Redesigning an antibody Fv against a Fis-like protein

The target was a putative Fis-like DNA-binding protein from bacteria, possibly a single domain of it. The antibody's site lay in its C-terminal half, across short helices, a connecting loop and the tail. All structures and binding effects described here were computed, and none was measured.

Target sequence: MSKKDIEKCVRASVEAYFNDLQGEKPHSLHDMFIHAAEKPLLEVVMQHAGQNQSLAAQWLGINRNTLRKKLLEHQLINPTSF

Starting antibody: VH: QVQLQESGAELVRPGASVKLSCKASGYTSTNYLMNWVKQRPGQGLEWIGNIESEDGFTNYNQKFKDKATLTVDKSSNTAYIQLSSPTSEDSAVYYCTRTEGAVTYWGQGTTLTVSA VL: DIQLTQSPALMSASPGEKVTMTCSASSSVLTVYWYQQKPRSSPKPWIYLTSKLASGVPARFSGSGSGTSYSLTISSMEAEDAATYYCQQSTFSPWTFGGGTKLELK

Folding the sequences together gives this model.
């Protein structure tokens, strides 16, 4: 997948969003879009890391506990008893 | 070559806590994920849980949360499972498995027998 | 918990026959893994990430599928392929295994 393919996809998706507003004002677009893109990124990286959260976090360049929080937010892991 | 050497067969009485070990060799990584899997005769495979070597973070199958305790000794490259209050239902072959990238390697298994 | 149902539980094939076995998930998963187990031996990695062959696995094996439906295929049965095959998912905790398909040489 090339950088140009990613840019084309993002551009098309955001243009479609604006075209579908039907007079409503856009809101929360940054968080909405980043959250939607984040889930498939985490899914694929976790698969290749064999579900090892520390290894996946190392590859993503984020803290392991930050990754765990994101995985919970996306319902990609189940919460454990605290 | 990646190898997982599990401890030898165990025969225990009900209630006598038991600890099984799994020593890894041939690995260069110190950040690995170790799983434990139970196989009873004729009943297939059950995932017990796993532990991350990096920080000891554990994930348990809820069925085994009160039965199994997973630990790792990073200095000896050895993972452990402790089974509390064993009953005849705990008699099984126990495998350790280690995931390298997306491929999972299995130990030879340890047979645990809990006698009446 | 995601239940994996393997079909058939038992099958046989003559040398040279095409073999296909299935793994059906109770809800969508992102990928499955396959393991081969022979009597008195531990499971061996066979297929990972749905379609990738583990080291040393003959090219006559293939895996495919997505969502809730996955399969393992042997293009031409050989005697050494007689074994029990398990599928596994790790998309969601707890990780779960199928009940196995026992493949016998006819």

Heavy-chain residues carry the prefix H: and light-chain residues L:, numbered sequentially along each chain. Unprefixed residues belong to the target.

In the starting model, the heavy chain covered His48 and the stretch from Gly50 to Leu55, and reached Arg64 and Arg68. The light chain met Glu43, Gln47, His48, Gln51 and Asn78. Each candidate was built on and compared with the best design so far, the incumbent.

The first candidate combined H:N59Y in CDR-H2 with L:S90L in CDR-L3, and predicted binding was about the same. H:Asn59 had only grazed Thr80, whereas the tyrosine hydrogen-bonded to Gln53. The leucine packed against Gln51, which the serine had scarcely reached. However, H:Asn31 lost its packing on Leu55, perhaps offsetting these additions. The starting design remained the incumbent.

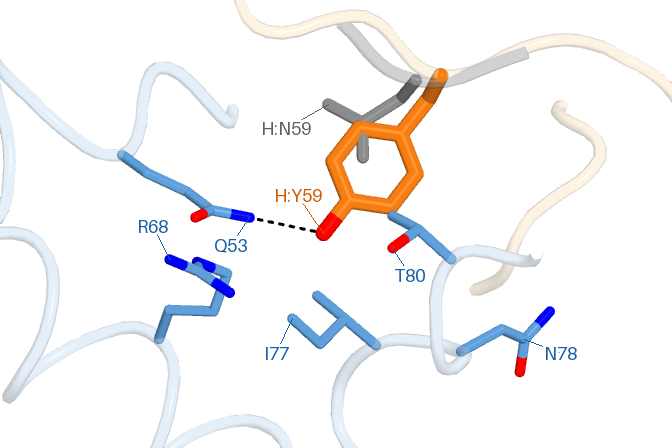
H:N59Y near Gln53, Arg68 and Thr80, with the old side chain gray, the new one orange and target residues blue. Dashes in these pictures mark polar contacts in a single prediction; some don't hold up in repeat predictions, and the text doesn't count them.

H:T99R in CDR-H3, together with L:S93L in CDR-L3, was predicted to strengthen binding. The arginine kept the threonine's packing on Gly50 and added a hydrogen bond to its backbone. A long hydrogen-bond donor suits a loop glycine, which has no side chain to shield its carbonyl. The leucine retained the serine's backbone hydrogen bond to Asn78. The arginine was the likelier contributor, although it was not tested alone. Both replacements were carried forward.

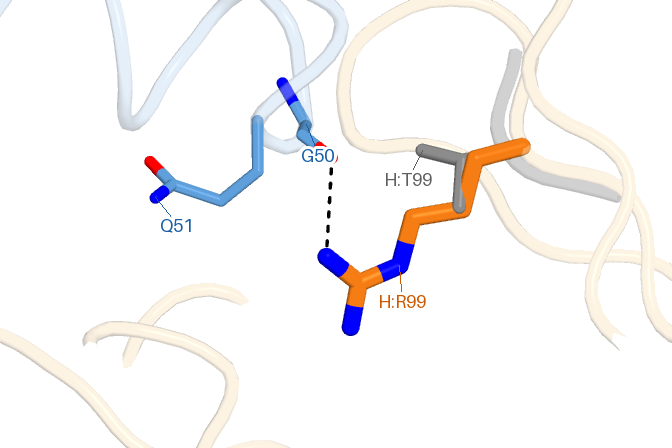
H:T99R beside Gly50 and Gln51.

The single replacement H:N59A gave a predicted gain. In the incumbent, H:Asn59 had brushed Ser81, and the alanine made no lasting contact. Elsewhere, H:Asn31 gained a hydrogen bond to Gln58, while H:Asp55 lost its salt bridge with Arg64. Trimming the side chain may have let the interface settle differently, but the contacts gave no clear explanation. This became the incumbent.

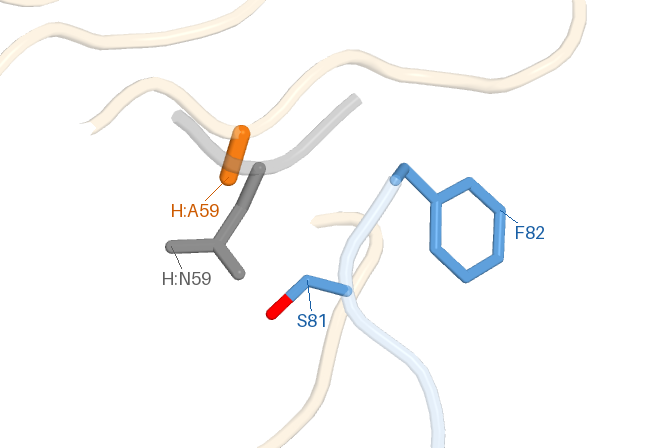
H:N59A near Ser81 and Phe82.

With L:L30S in CDR-L1 and L:L93I in CDR-L3, the modelled interface improved. L:Leu30 had packed on Glu43. The serine kept that contact, packed on Gln47 and formed a backbone hydrogen bond with it, while neighboring L:Thr31 regained packing on Gln47. A small polar residue plausibly let the loop approach this polar helix face more closely. The branched isoleucine preserved the bond to Asn78 and added packing on Thr80. Both were retained, their separate contributions unknown.

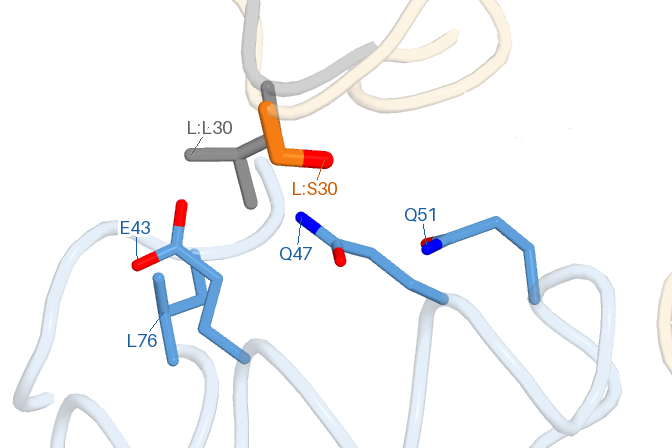
L:L30S with Glu43, Gln47, Gln51 and Leu76.

Pairing H:F57L in CDR-H2 with L:F92T in CDR-L3 made predicted binding much weaker. The leucine still lay against Arg64 and also reached Phe82. L:Phe92, however, had packed on Ile77 and Asn78, and the short threonine only skimmed Asn78, probably leaving the tail poorly covered. The bonds from H:Asn31 to Gln58 and L:Ser30 to Gln47 also disappeared. The H:Asp55 salt bridge returned without rescuing the candidate, and the incumbent stood.

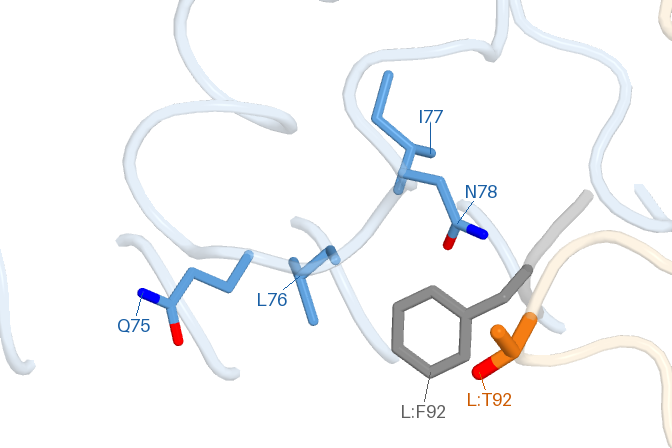
L:F92T beside Gln75, Leu76, Ile77 and Asn78.

H:Y32S in CDR-H1 and L:Y33K in CDR-L1 produced a large predicted loss, with no reliable placement of the antibody. H:Tyr32 had been in marginal contact with Asn52, and L:Tyr33 with Gln47 and Gly50. The rings may have supported their own loops, but without a dependable model this remained conjecture. Neither replacement was kept.

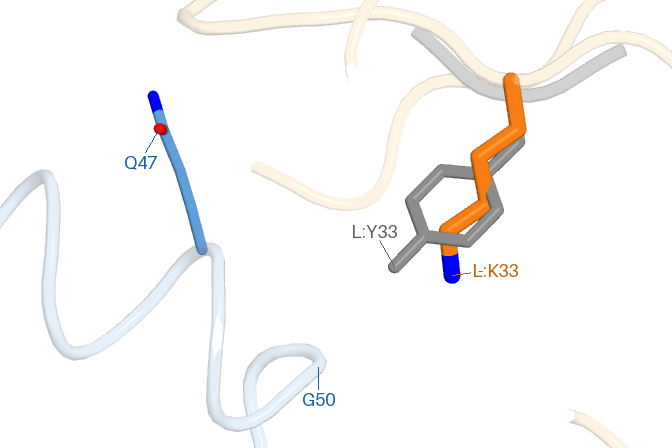
L:Y33K near Gln47 and Gly50, laid onto the earlier design's pose.

The next candidate, H:Y32S with L:S90R, was far inferior by the score and was discarded. Again the binding arrangement was uncertain. L:Ser90 had sat just within reach of Gln51, where a long, charged arginine may have been hard to accommodate. The shared H:Y32S cast suspicion on removing that ring, though either partner replacement could have been harmful too.

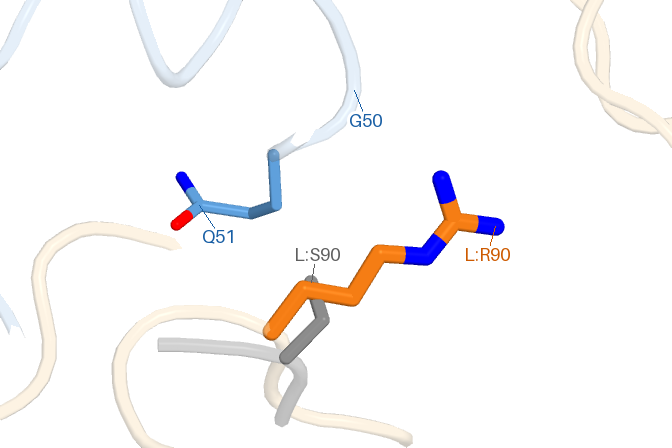
L:S90R near Gly50 and Gln51, laid onto the earlier design's pose.

When L:T31R and L:Y33E were introduced in CDR-L1, the modelled interface deteriorated sharply. The arginine packed on Gln47 as the threonine had, while the glutamate lost the tyrosine's light contacts. The wider change was in CDR-H3: H:Arg99 switched its bond from the backbone of Gly50 to that of Gln47, and H:Ala102 lost both packing and a backbone-to-backbone hydrogen bond with His48. This suggested that L:Tyr33 might help position CDR-H3. The incumbent was unchanged.

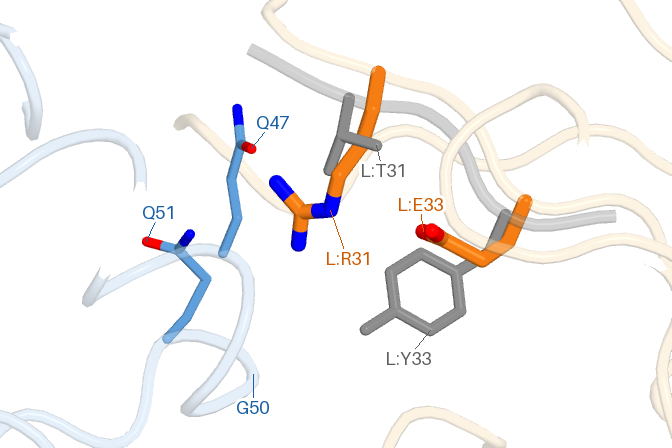
L:T31R and L:Y33E with Gln47, Gly50 and Gln51.

H:G101L in CDR-H3, combined with L:F92L, was predicted to weaken binding greatly. The light-chain leucine preserved packing on Ile77 and Asn78. H:Gly101 had lain lightly against His48, Ala49, Gly50 and Leu55, and its replacement reached Trp59 instead. Meanwhile the H:Arg99 bond to Gly50, the H:Asn31 bond to Gln58 and the H:Ala102 packing on His48 were lost. Added bulk may have displaced CDR-H3, although the missing ring at L:92 could also have mattered. The pair was dropped.

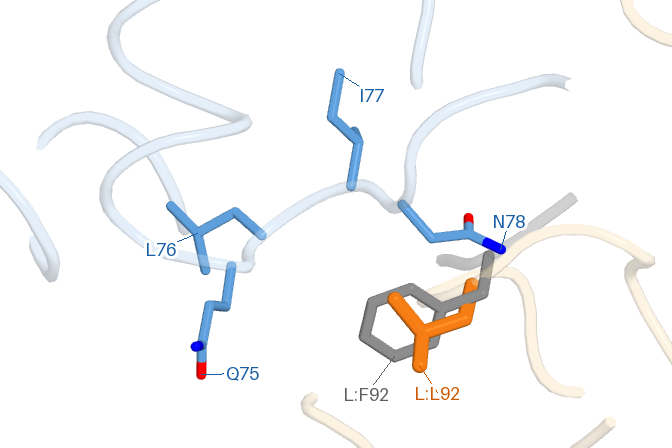
L:F92L beside Gln75, Leu76, Ile77 and Asn78.

L:F92Y alone left predicted binding essentially unchanged. The ring still packed on Ile77 and Asn78, and the tyrosine added a hydrogen bond to the backbone of Gln75. Such a bond may only repay the cost of taking a hydroxyl out of water. The incumbent kept its phenylalanine.

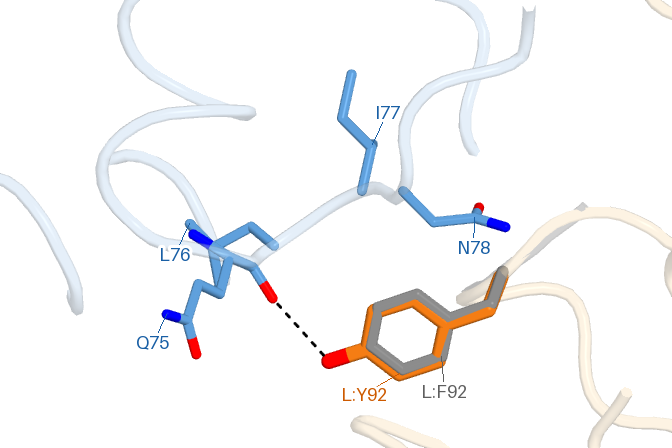
L:F92Y with Gln75, Leu76, Ile77 and Asn78.

Predicted binding was weaker with L:L49T in CDR-L2. The leucine had packed on Gln47 and His48, but the threonine made only glancing contact with Gln47. H:Ala102 and L:Ser30 lost packing on the same helix, and H:Asn31 lost its bond to Gln58. As this replacement came alone, it argued directly for leucine's longer nonpolar reach, and leucine stayed.

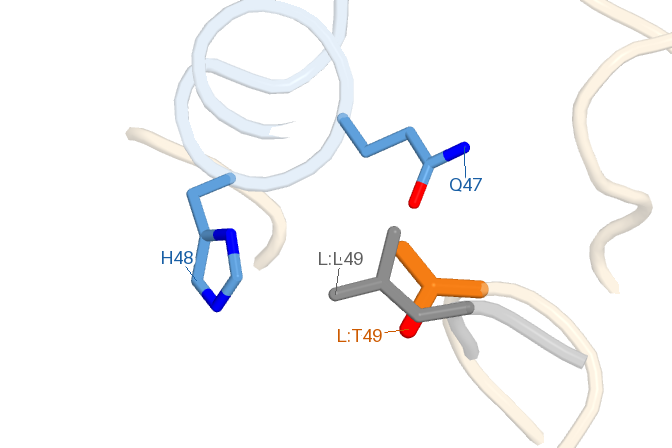
L:L49T beside Gln47 and His48.

A candidate carrying H:G101Y and the reversion L:I93L showed a predicted loss. The tyrosine packed on Leu55 and Trp59, more substantial contact than glycine had made. The leucine kept the backbone bond to Asn78 but gave up Thr80, and L:Ser30 lost packing on Gln47. Either replacement could have been responsible, and neither was adopted.

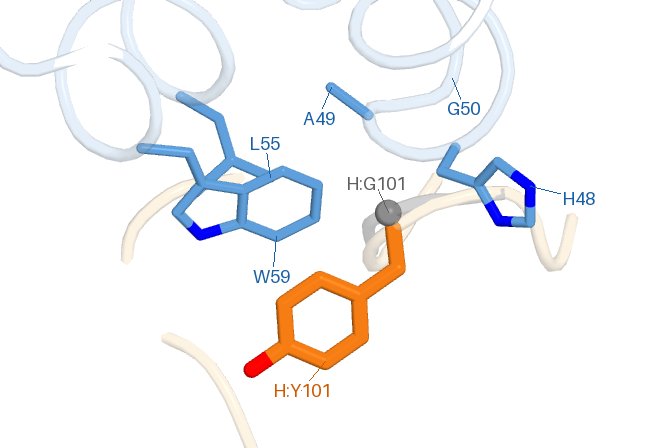
H:G101Y among His48, Ala49, Gly50, Leu55 and Trp59.

H:F57R with H:G101R was inferior by the score. H:Arg57 kept the phenylalanine's packing on Arg64 and hydrogen-bonded to Asn65, but placed a positive charge beside the positive Arg64. H:Arg101 only brushed His48, while H:Arg99 lost its bond to Gly50 and H:Ala102 lost its hold on His48. Charge repulsion and a disturbed CDR-H3 were both plausible causes. The incumbent remained.

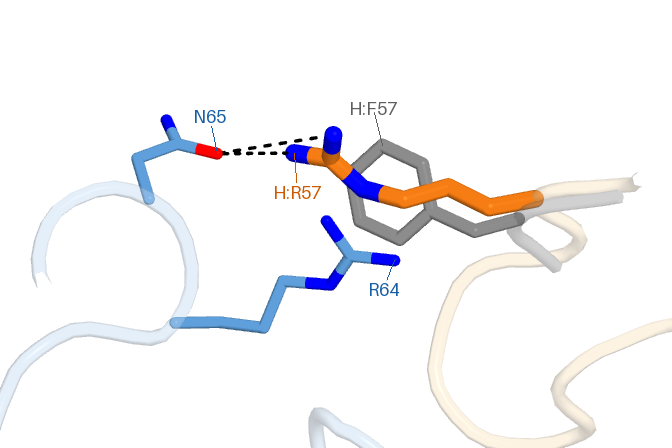
H:F57R beside Arg64 and Asn65.

On its own, H:E52Y in CDR-H2 made predicted binding far weaker, and no trustworthy complex emerged. H:Glu52 had hydrogen-bonded to the backbones of Gln53 and Ser54 and to the Ser54 side chain, and formed a salt bridge with Arg64. A carboxylate suits the exposed backbone amides at the start of a helix, especially with an arginine nearby. A bulky, neutral tyrosine presumably could not take over that role, and it was set aside.

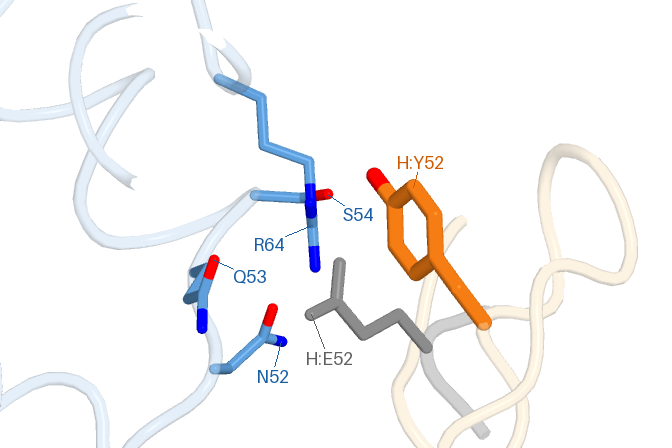
H:E52Y near Asn52, Gln53, Ser54 and Arg64, laid onto the earlier design's pose.

The combination of H:N31V in CDR-H1 and H:E52P brought a large predicted loss. Valine retained the packing on Leu55 but could not make the asparagine's hydrogen bonds to Asn52 and Gln58. Proline replaced the glutamate's polar network with no persistent contact, and L:Trp95 lost its packing on Gln51. The result fitted a need for the carboxylate, while leaving the valine's share unresolved. Neither was carried forward.

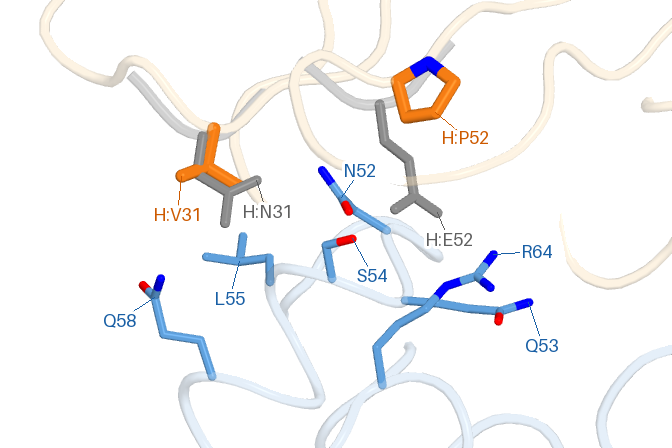
H:N31V and H:E52P with Asn52, Gln53, Ser54, Leu55, Gln58 and Arg64.

L:T91N and L:I93F, both in CDR-L3, were about level with the incumbent by the score. Asparagine, like threonine, only skirted Gln51, Leu76 and Ile77, and phenylalanine reproduced the isoleucine's contacts with Asn78 and Thr80. L:Phe92 gained packing on Leu76 and framework residue H:Gln62 on Ser81, while L:Ser30 traded its packing and backbone bond to Gln47 for a different hydrogen bond. These shifts apparently balanced, and the incumbent was kept.

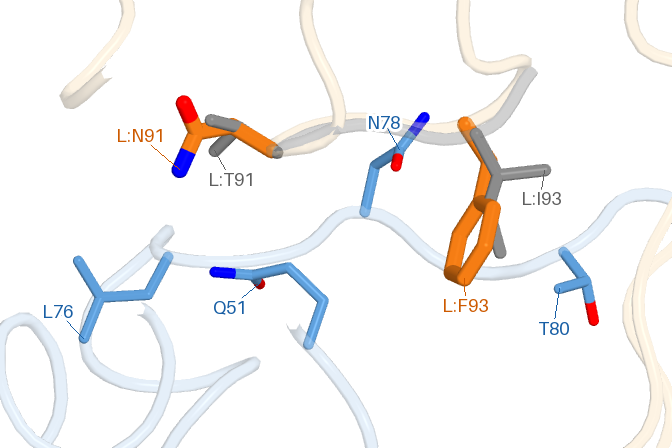
L:T91N and L:I93F with Gln51, Leu76, Asn78 and Thr80.

H:R99Y with H:A102D, both in CDR-H3, was predicted to weaken binding severely, leaving the antibody without a well-defined position. The replacements removed the arginine that had bonded to Gly50 and put a charge where alanine had fitted against His48. Burying a carboxylate is usually costly, but the cause could not be assigned. Both were discarded.

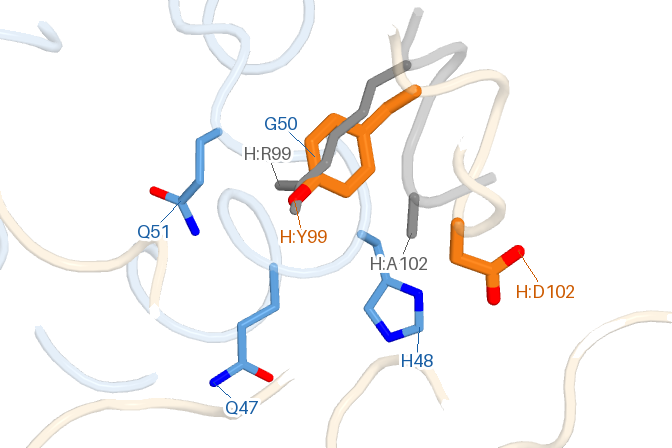
H:R99Y and H:A102D with Gln47, His48, Gly50 and Gln51.

H:Y32F in CDR-H1 and H:E54V in CDR-H2 made no appreciable difference to predicted binding. Phenylalanine stayed at the fringe of Asn52, and valine packed on Ser54 as glutamate had. Neither the hydroxyl at H:32 nor the charge at H:54 seemed necessary, unless their effects cancelled. The incumbent held.

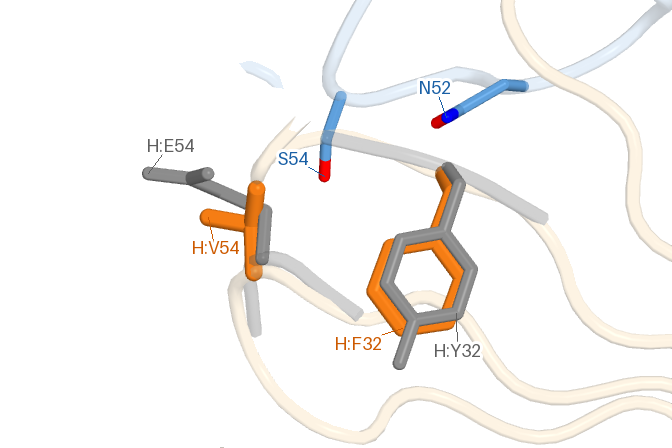
H:Y32F and H:E54V beside Asn52 and Ser54.

The best design overall therefore carried H:N59A, H:T99R, L:L30S and L:S93I. Its predicted binding was far stronger than that of the start, with moderate confidence in the modelled interface.

Final antibody: VH: QVQLQESGAELVRPGASVKLSCKASGYTSTNYLMNWVKQRPGQGLEWIGNIESEDGFTAYNQKFKDKATLTVDKSSNTAYIQLSSPTSEDSAVYYCTRREGAVTYWGQGTTLTVSA VL: DIQLTQSPALMSASPGEKVTMTCSASSSVSTVYWYQQKPRSSPKPWIYLTSKLASGVPARFSGSGSGTSYSLTISSMEAEDAATYYCQQSTFIPWTFGGGTKLELK

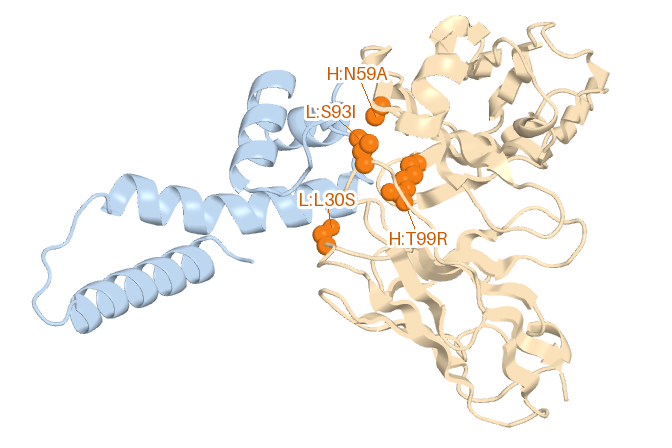
The whole final complex, with the target pale blue, the antibody pale orange and side chains that differ from the start as orange spheres.

For this target, the predictions favored a carboxylate at H:52 facing Gln53, Ser54 and Arg64, and leucine at L:49 against Gln47 and His48. Alanine was preferred to asparagine at H:59. Paired replacements pointed less directly to arginine at H:99 for the Gly50 backbone, asparagine at H:31 for Asn52 and Gln58, and small residues at H:101, H:102 and L:30. Along the tail, they favored an aromatic ring at L:92 and isoleucine or phenylalanine at L:93.

The predictions discouraged replacing H:Glu52, shortening L:Leu49 and, more tentatively, removing the rings at H:32 or L:33, enlarging H:Gly101 or placing a positive charge beside Arg64. New contacts were not enough in themselves, particularly when they came at the expense of the fit around His48 and Gly50.